# Reading substitutions in a nanobody against a STAS domain protein

The target is a STAS domain-containing protein from Pseudoalteromonas: MIGHGKISCTWQSNILHLNVFGPFNVIGVKSAFEELKKQATICSQDTWYRIDVIDEQTLGCPEVMKIIGQTYVWSLENNCQMIAIVCANRVQLSLLNAFIEKSGLNIRAFTNQEEAIATLHNLSTQRG

The starting nanobody, numbered sequentially along its chain, is: EVQLQASGGGLVQAGGSLRLSCAASGRTGSIVASAWFRQAPGKEREFVTAIRFFVGYRSYTDSVKGRFTISRDNAKNTVYLEMNSLKPEDTAVYYCATAVRNGGNRLRYEEVYNYWGQGTQVTVSS

Computed backbone of the complex, before any changes:
Amino acid sequence: MIGHGKISCTWQSNILHLNVFGPFNVIGVKSAFEELKKQATICSQDTWYRIDVIDEQTLGCPEVMKIIGQTYVWSLENNCQMIAIVCANRVQLSLLNAFIEKSGLNIRAFTNQEEAIATLHNLSTQRG
Amino acid sequence: EVQLQASGGGLVQAGGSLRLSCAASGRTGSIVASAWFRQAPGKEREFVTAIRFFVGYRSYTDSVKGRFTISRDNAKNTVYLEMNSLKPEDTAVYYCATAVRNGGNRLRYEEVYNYWGQGTQVTVSS
Repeated sequence: MIGHGKISCTWQSNILHLNVFGPFNVIGVKSAFEELKKQATICSQDTWYRIDVIDEQTLGCPEVMKIIGQTYVWSLENNCQMIAIVCANRVQLSLLNAFIEKSGLNIRAFTNQEEAIATLHNLSTQRG
Repeated sequence: EVQLQASGGGLVQAGGSLRLSCAASGRTGSIVASAWFRQAPGKEREFVTAIRFFVGYRSYTDSVKGRFTISRDNAKNTVYLEMNSLKPEDTAVYYCATAVRNGGNRLRYEEVYNYWGQGTQVTVSS
């Protein structure tokens, strides 16, 4: 079975920027998770932030969403201080806000990329 | 209220295996995470592993990675700790614990857990 979906990772300072291209199947989201781990461990900084810019097809079936959630927990347990998710539409925003509330994780969803970036930059400079 | 019963401990030779069980009863629908902690003689109790129920994410302390596996049987309200390649330094009383509130990224800390089992002794001989 062939994996579907991909991510593209770029570091800007201590902020890891993920561009996320759905739709994902289980093989695809597991492969993206391994790529995220690889990219995050290349950075030499002790603390970091993550921003995901997701397309309209990124959010998928319950099993894919569970693994996406596991990528968030992994990041936060490995020195990621906060995750910002830039949604493609308000349906995704509503779904992610429900997920965030239920999980209690340090994640915030946005519909505006500039606002998300500014939020992470402000937090990064406050910590030094 | 949640009650926890830990079992499955015993004496085993180094290199052996054991499986611990933590059966939950009472208001188990409120549980959001379960963990195992252990306390060796003369030492403070330490985090071993946890599982977050909502996303199924498993965390392990470094000394047990690759050897221990936490799992959950939701139908039985039971969490397991499969311990393989046991070493004498794994000798401890193992305690299971449950959280009914989100602990965020702090599930390695005892204070986020609301209910605790009595513990089960694991002894690994050389």

All structures and binding effects described here are computed, not measured.

## N105I and E110Q

Q: Are N105I and E110Q likely to hurt the interaction with the target?

A: No, they are predicted to help greatly, and this mutant becomes the parent sequence. In CDR3, N105 only grazes target L76, whereas isoleucine packs against it, plausibly a better match for a hydrophobic neighbor. Position 110 makes no lasting contact either way.

The pose also shifts. Binder R52 trades its salt bridge with target E77 for a hydrogen bond to the target's S103 backbone and packing on L105. Binder S59 loses its bond to E77 too, while V55 gains packing on target Q70.

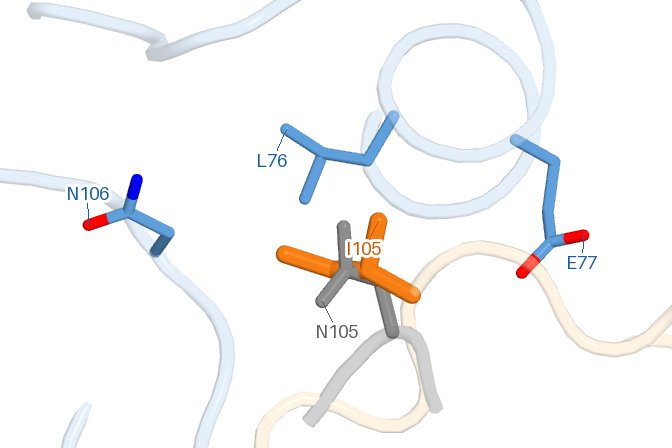
N105I near target L76, E77 and N106, with the old side chain gray, the new one orange and target residues blue. Dashes in these pictures mark polar contacts in a single prediction; the description keeps to bonds found in a majority of the models.

## Y57V, G104Y and R108P

Q: For the Y57V, G104Y, R108P mutant, which way does binding move?

A: Downward: predicted binding deteriorates sharply, and no reliable pose emerges. In the parent sequence, Y57 in CDR2 lies across the target's helical residues Q70, V73, W74 and E77, a span valine probably cannot cover. Proline may also disturb CDR3 where R108 hydrogen-bonds to the target's E77 backbone. Binder G104 has no stable contact to lose.

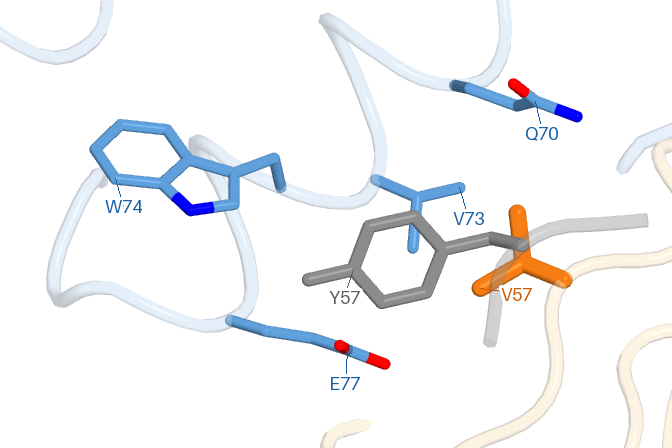
Y57V beside target Q70, V73, W74 and E77.

## V55M, I105V and R108V

Q: Would V55M, I105V and R108V leave the nanobody binding any differently from the parent sequence?

A: Yes, far more weakly in the prediction, with no dependable pose. Binder V55 in CDR2 sits against target G69 and Q70, where a longer methionine may fit poorly. I105V shortens the side chain touching target L76, and R108V removes the arginine that bonds to the E77 backbone. Any of these could be responsible.

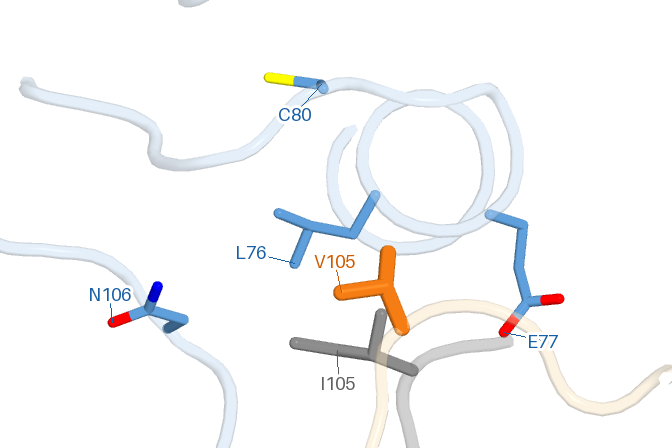
I105V, overlaid on the parent's pose, near target L76, E77 and C80.

## Y57F, N102D and L107H

Q: What would you expect Y57F, N102D and L107H to do to binding strength?

A: Probably weaken it greatly, and the model cannot place this mutant with confidence. Y57F keeps the ring but drops the hydroxyl. In CDR3, N102D adds a charge near the target's G104 loop, and L107H puts a polar ring in place of a leucine that packs on target E77. Their effects cannot be separated.

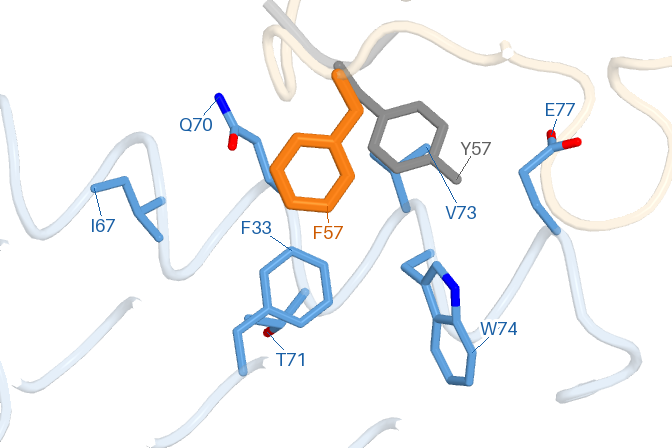
Y57F, overlaid on the parent's pose, with target Q70, V73, W74 and E77.

## R52F, F54Y and V55H

Q: Can R52F, F54Y and V55H be regarded as beneficial for engaging the target?

A: No, they are predicted to be highly detrimental, leaving no convincing pose. All lie in CDR2. Phenylalanine's side chain cannot reproduce R52's hydrogen bond to the target's S103 backbone. F54Y adds a hydroxyl to a ring resting on target F99, K102 and S103, and V55H may crowd target G69 and Q70.

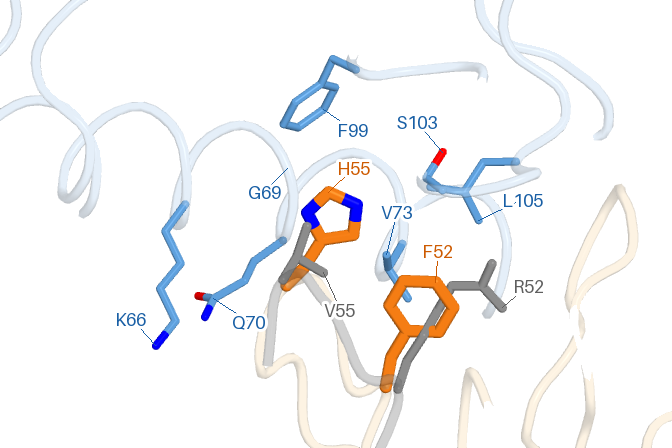
V55H and R52F among target G69, Q70, V73, S103 and L105.

## Y57F and R108T

Q: Is the nanobody a worse binder than the parent sequence after Y57F and R108T?

A: Yes, it is predicted to bind much worse, and its placement is uncertain. Threonine probably lacks the reach of R108 toward the target's E77 backbone. Y57F appears in another setback, hinting that an aromatic ring alone may not suffice beside target W74 and E77, though neither mutant isolates it.

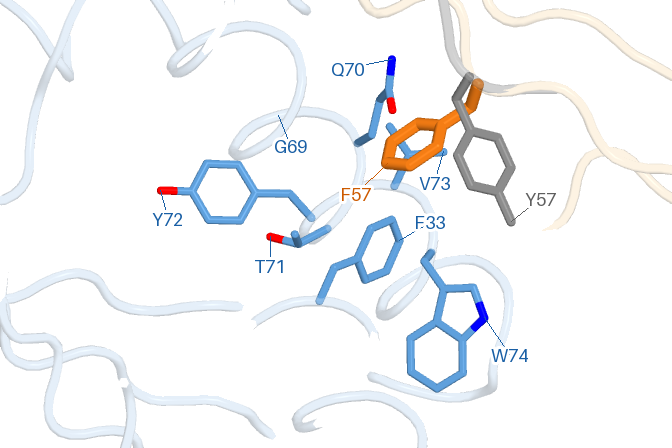
Y57F, overlaid on the parent's pose, near target Q70, V73 and W74.

## V55Q, Y57L, I105T and L107E

Q: Are V55Q, Y57L, I105T and L107E likely to hurt the interaction?

A: Yes, the prediction is that they hurt it badly, and no trustworthy pose remains. V55Q and I105T make hydrophobic contact residues polar, while Y57L removes the broad ring from the target helix. L107E brings a negative charge toward target E77, which could repel it.

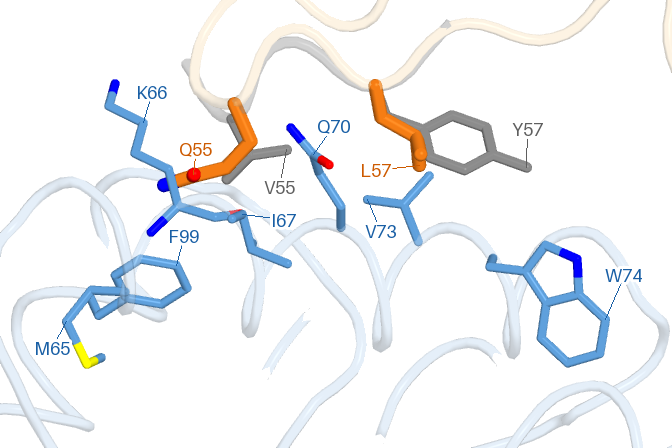
V55Q and Y57L, overlaid on the parent's pose, near target K66, Q70, V73 and W74.

## V32Y, R52Y and F54L

Q: For the V32Y, R52Y, F54L mutant, in which direction does binding change?

A: Upward: predicted binding improves, and this becomes the parent sequence. Like the arginine, Y52 packs on target V73 and hydrogen-bonds to the S103 backbone, although contact with target L105 lapses. Tyrosine may suit this site by pairing a nonpolar ring with a donor. L54 retains the packing on target F99, K102 and S103, so a ring seems unnecessary there. Position 32 in CDR1 has no persistent contact before or after.

Elsewhere, binder Y57 and S59 gain hydrogen bonds to target E77, while L107 loses its hold on it. No single substitution can take the credit.

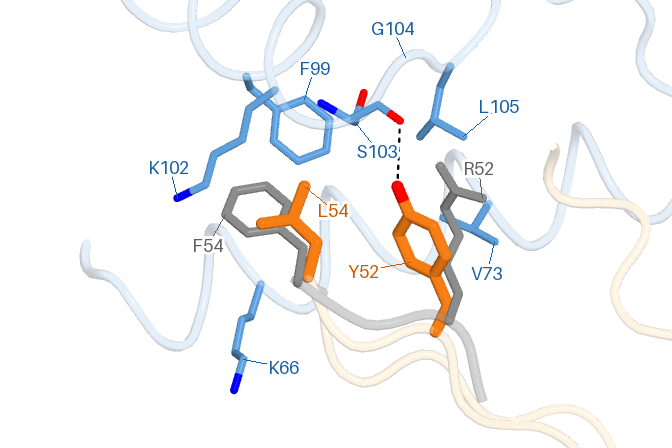
F54L and R52Y with target V73, F99, K102, S103 and L105.

## Y52G, S59G, I105F and L107E

Q: Would Y52G, S59G, I105F and L107E make binding any different from that of the parent sequence?

A: Yes, much weaker by prediction, without a credible pose. The glycines remove side chains that hydrogen-bond to target S103 and E77, and may loosen CDR2. Binder I105 now nestles among target V73, L76, E77 and L105, where phenylalanine could be too bulky. L107E again places an acid near target E77.

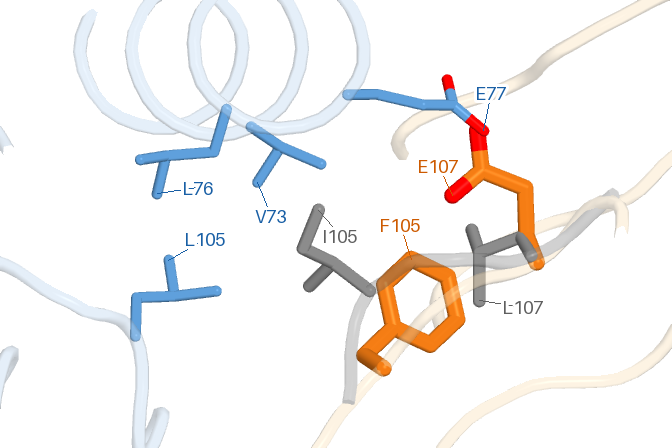
I105F and L107E, overlaid on the parent's pose, near target V73, L76, E77 and L105.

## N102S and Y109R

Q: What would you expect N102S and Y109R to do to binding, if anything?

A: Probably nothing: the prediction is about level, and the parent sequence stays. Neither CDR3 position touches the target consistently before or after, which may be why even an added charge matters little.

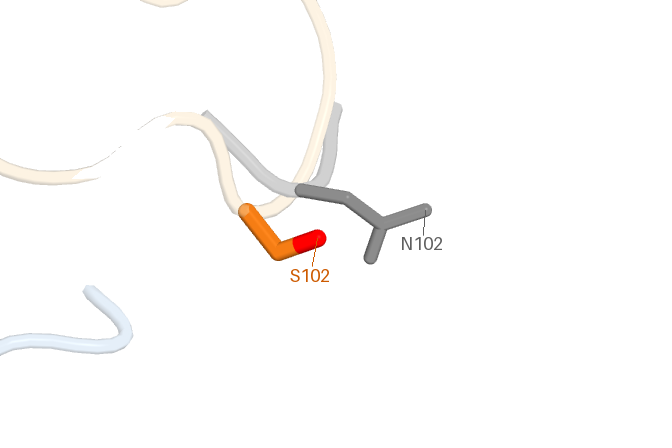
N102S, with no target residue near enough to be shown.

## S34T, G56D, A99I and G104Y

Q: Can S34T, G56D, A99I and G104Y be considered beneficial for target engagement?

A: Yes, they are predicted to be beneficial, and all pass into the new parent sequence. In CDR2, G56 only brushes target Q70, whereas D56 hydrogen-bonds to it through backbone. Binder Y104 just reaches target G104. Positions 34 and 99 make no regular contact, so any effect is presumably indirect.

Binder Y32, Y52 and I105 gain packing on target S103, L105 and G104, respectively, while binder Y57 and S59 let go of target E77. Closer packing around the target loop may outweigh those lost bonds.

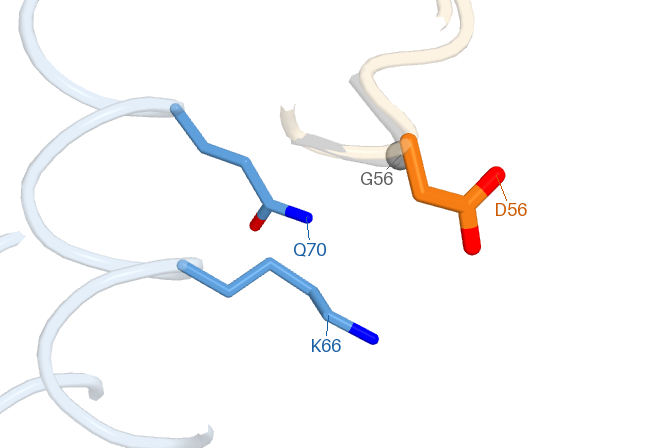
G56D beside target K66 and Q70.

## Y52F and Y57N

Q: Does the nanobody bind worse than the parent sequence after Y52F and Y57N?

A: Yes, far worse in the prediction. F52 still packs on target V73 and L105 and rests against S103, but without the hydroxyl the hydrogen bond to S103 disappears. N57 keeps only target V73, giving up Q70 and W74. Binder I105 also leaves target G104, which N102 now touches. The lost bond and the reduced helix coverage probably both matter.

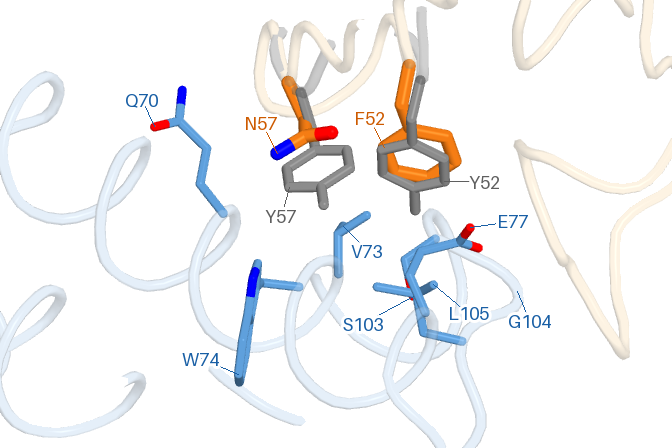
Y52F and Y57N with target Q70, V73, W74, S103 and L105.

## Y52K, Y57K and N102P

Q: Are Y52K, Y57K and N102P likely to harm the interaction?

A: Yes, severe harm is predicted, and the model finds no secure pose. Flexible, charged lysines are probably poor replacements for rings lying on target V73, W74 and L105. Proline could also distort CDR3 near target G104.

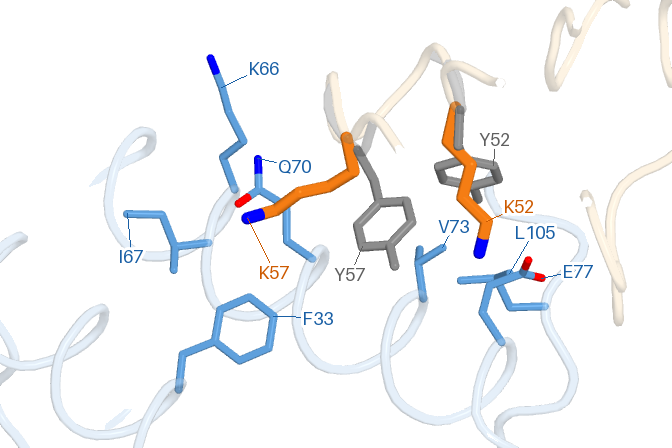
Y52K and Y57K, overlaid on the parent's pose, near target Q70, V73, E77 and L105.

## V55F, G103Y and I105L

Q: For the V55F, G103Y, I105L mutant, which way does binding go?

A: Downward: predicted binding deteriorates. F55 keeps valine's contacts and adds target K66, V73 and S103, while Y103 in CDR3 reaches target L105 and N106. However, binder L54 loses target F99, and the leucine at binder position 105 holds target L105 but not G104. The contacts do not clearly explain the decline, though the larger rings may displace well-fitted neighbors.

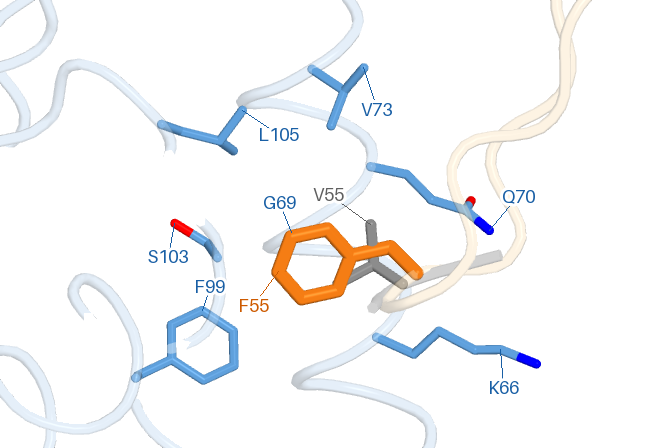
V55F among target K66, G69, Q70, V73, F99 and S103.

## Y57V and R108N

Q: Would Y57V and R108N change binding relative to the parent sequence?

A: Yes, the mutant is expected to bind more weakly. V57 touches target Q70 and V73 but no longer reaches W74, and N108 loses arginine's faint contact with target E77. A new salt bridge between binder D56 and target K66 apparently fails to compensate. Since R108 contributes little contact here, the missing ring is the likelier cause.

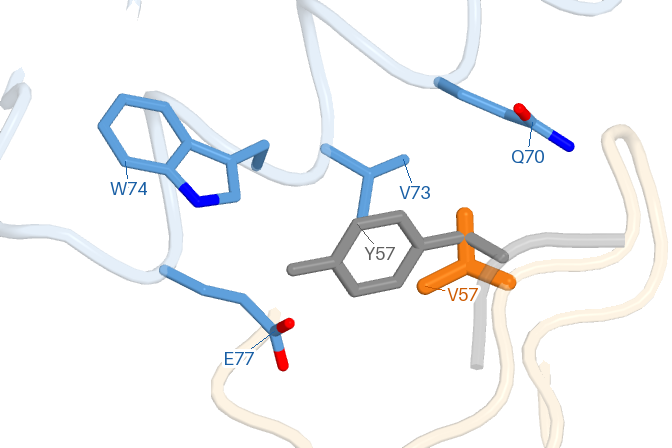
Y57V beside target Q70, V73, W74 and E77.

## N102S, E111S and N114D

Q: What would you expect N102S, E111S and N114D to do to binding strength?

A: Probably strengthen it, according to the model, and these CDR3 substitutions are kept. The smaller S102 packs against target G104, which asparagine only skims. Positions 111 and 114 stay out of steady contact, but binder R106 gains a hydrogen bond to the target's C80 backbone. N102S made no evident difference alongside Y109R in an earlier parent, so the gain may depend on context or on its companions.

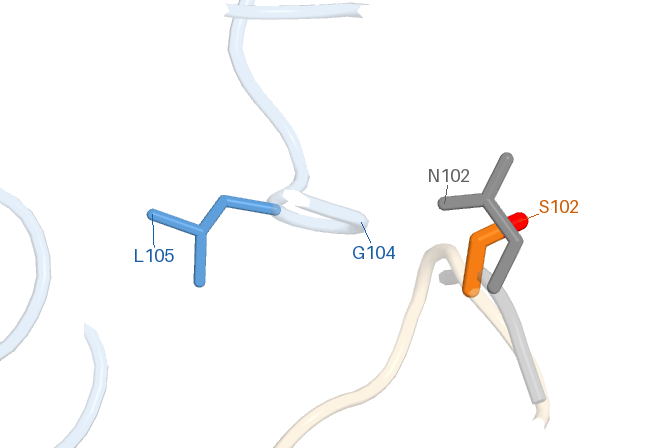
N102S near target G104 and L105.

## What this target wants from a binder

The N102S, E111S, N114D mutant is the best design overall, with a confidently modelled interface and predicted binding far better than at the start: EVQLQASGGGLVQAGGSLRLSCAASGRTGSIYATAWFRQAPGKEREFVTAIYFLVDYRSYTDSVKGRFTISRDNAKNTVYLEMNSLKPEDTAVYYCATIVRSGYIRLRYQSVYDYWGQGTQVTVSS

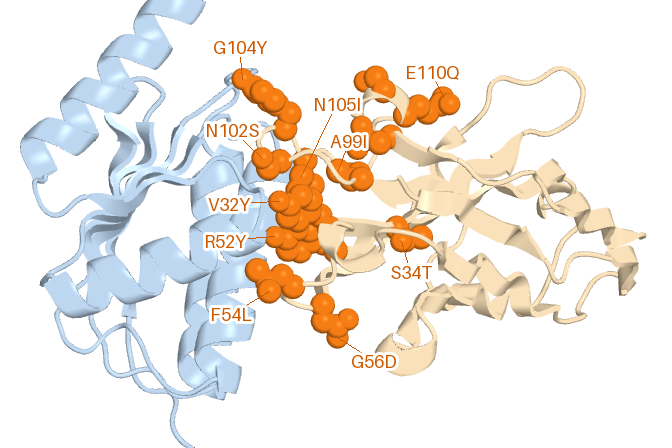
The whole final complex, with the target pale blue, the binder pale orange and side chains that differ from the start shown as orange spheres.

In CDR2, the predictions favor tyrosine at 52, whose ring meets target V73 and L105 while its hydroxyl bonds to the S103 backbone. They also favor tyrosine at 57, covering target Q70, V73 and W74. Between these, leucine at 54 and compact valine at 55 supply hydrophobic packing around target F99, with V55 also bonding through backbone to Q70.

In CDR3, they favor isoleucine at 105 and small residues at 102 and 103 against the target's G104 and L105 loop, which Y32 also borders from CDR1. Binder R106 bonds to the backbone of target L76 and C80, and L107 holds target E77.

The predictions disfavor replacing Y57, removing the hydrogen-bond donor at 52, enlarging V55, exchanging I105 or R108, and putting an acid at 107. Because every mutant combines substitutions, these preferences are inferences. Overall, well-fitted packing and hydrogen bonds involving backbone appear to count for more than added bulk or salt bridges.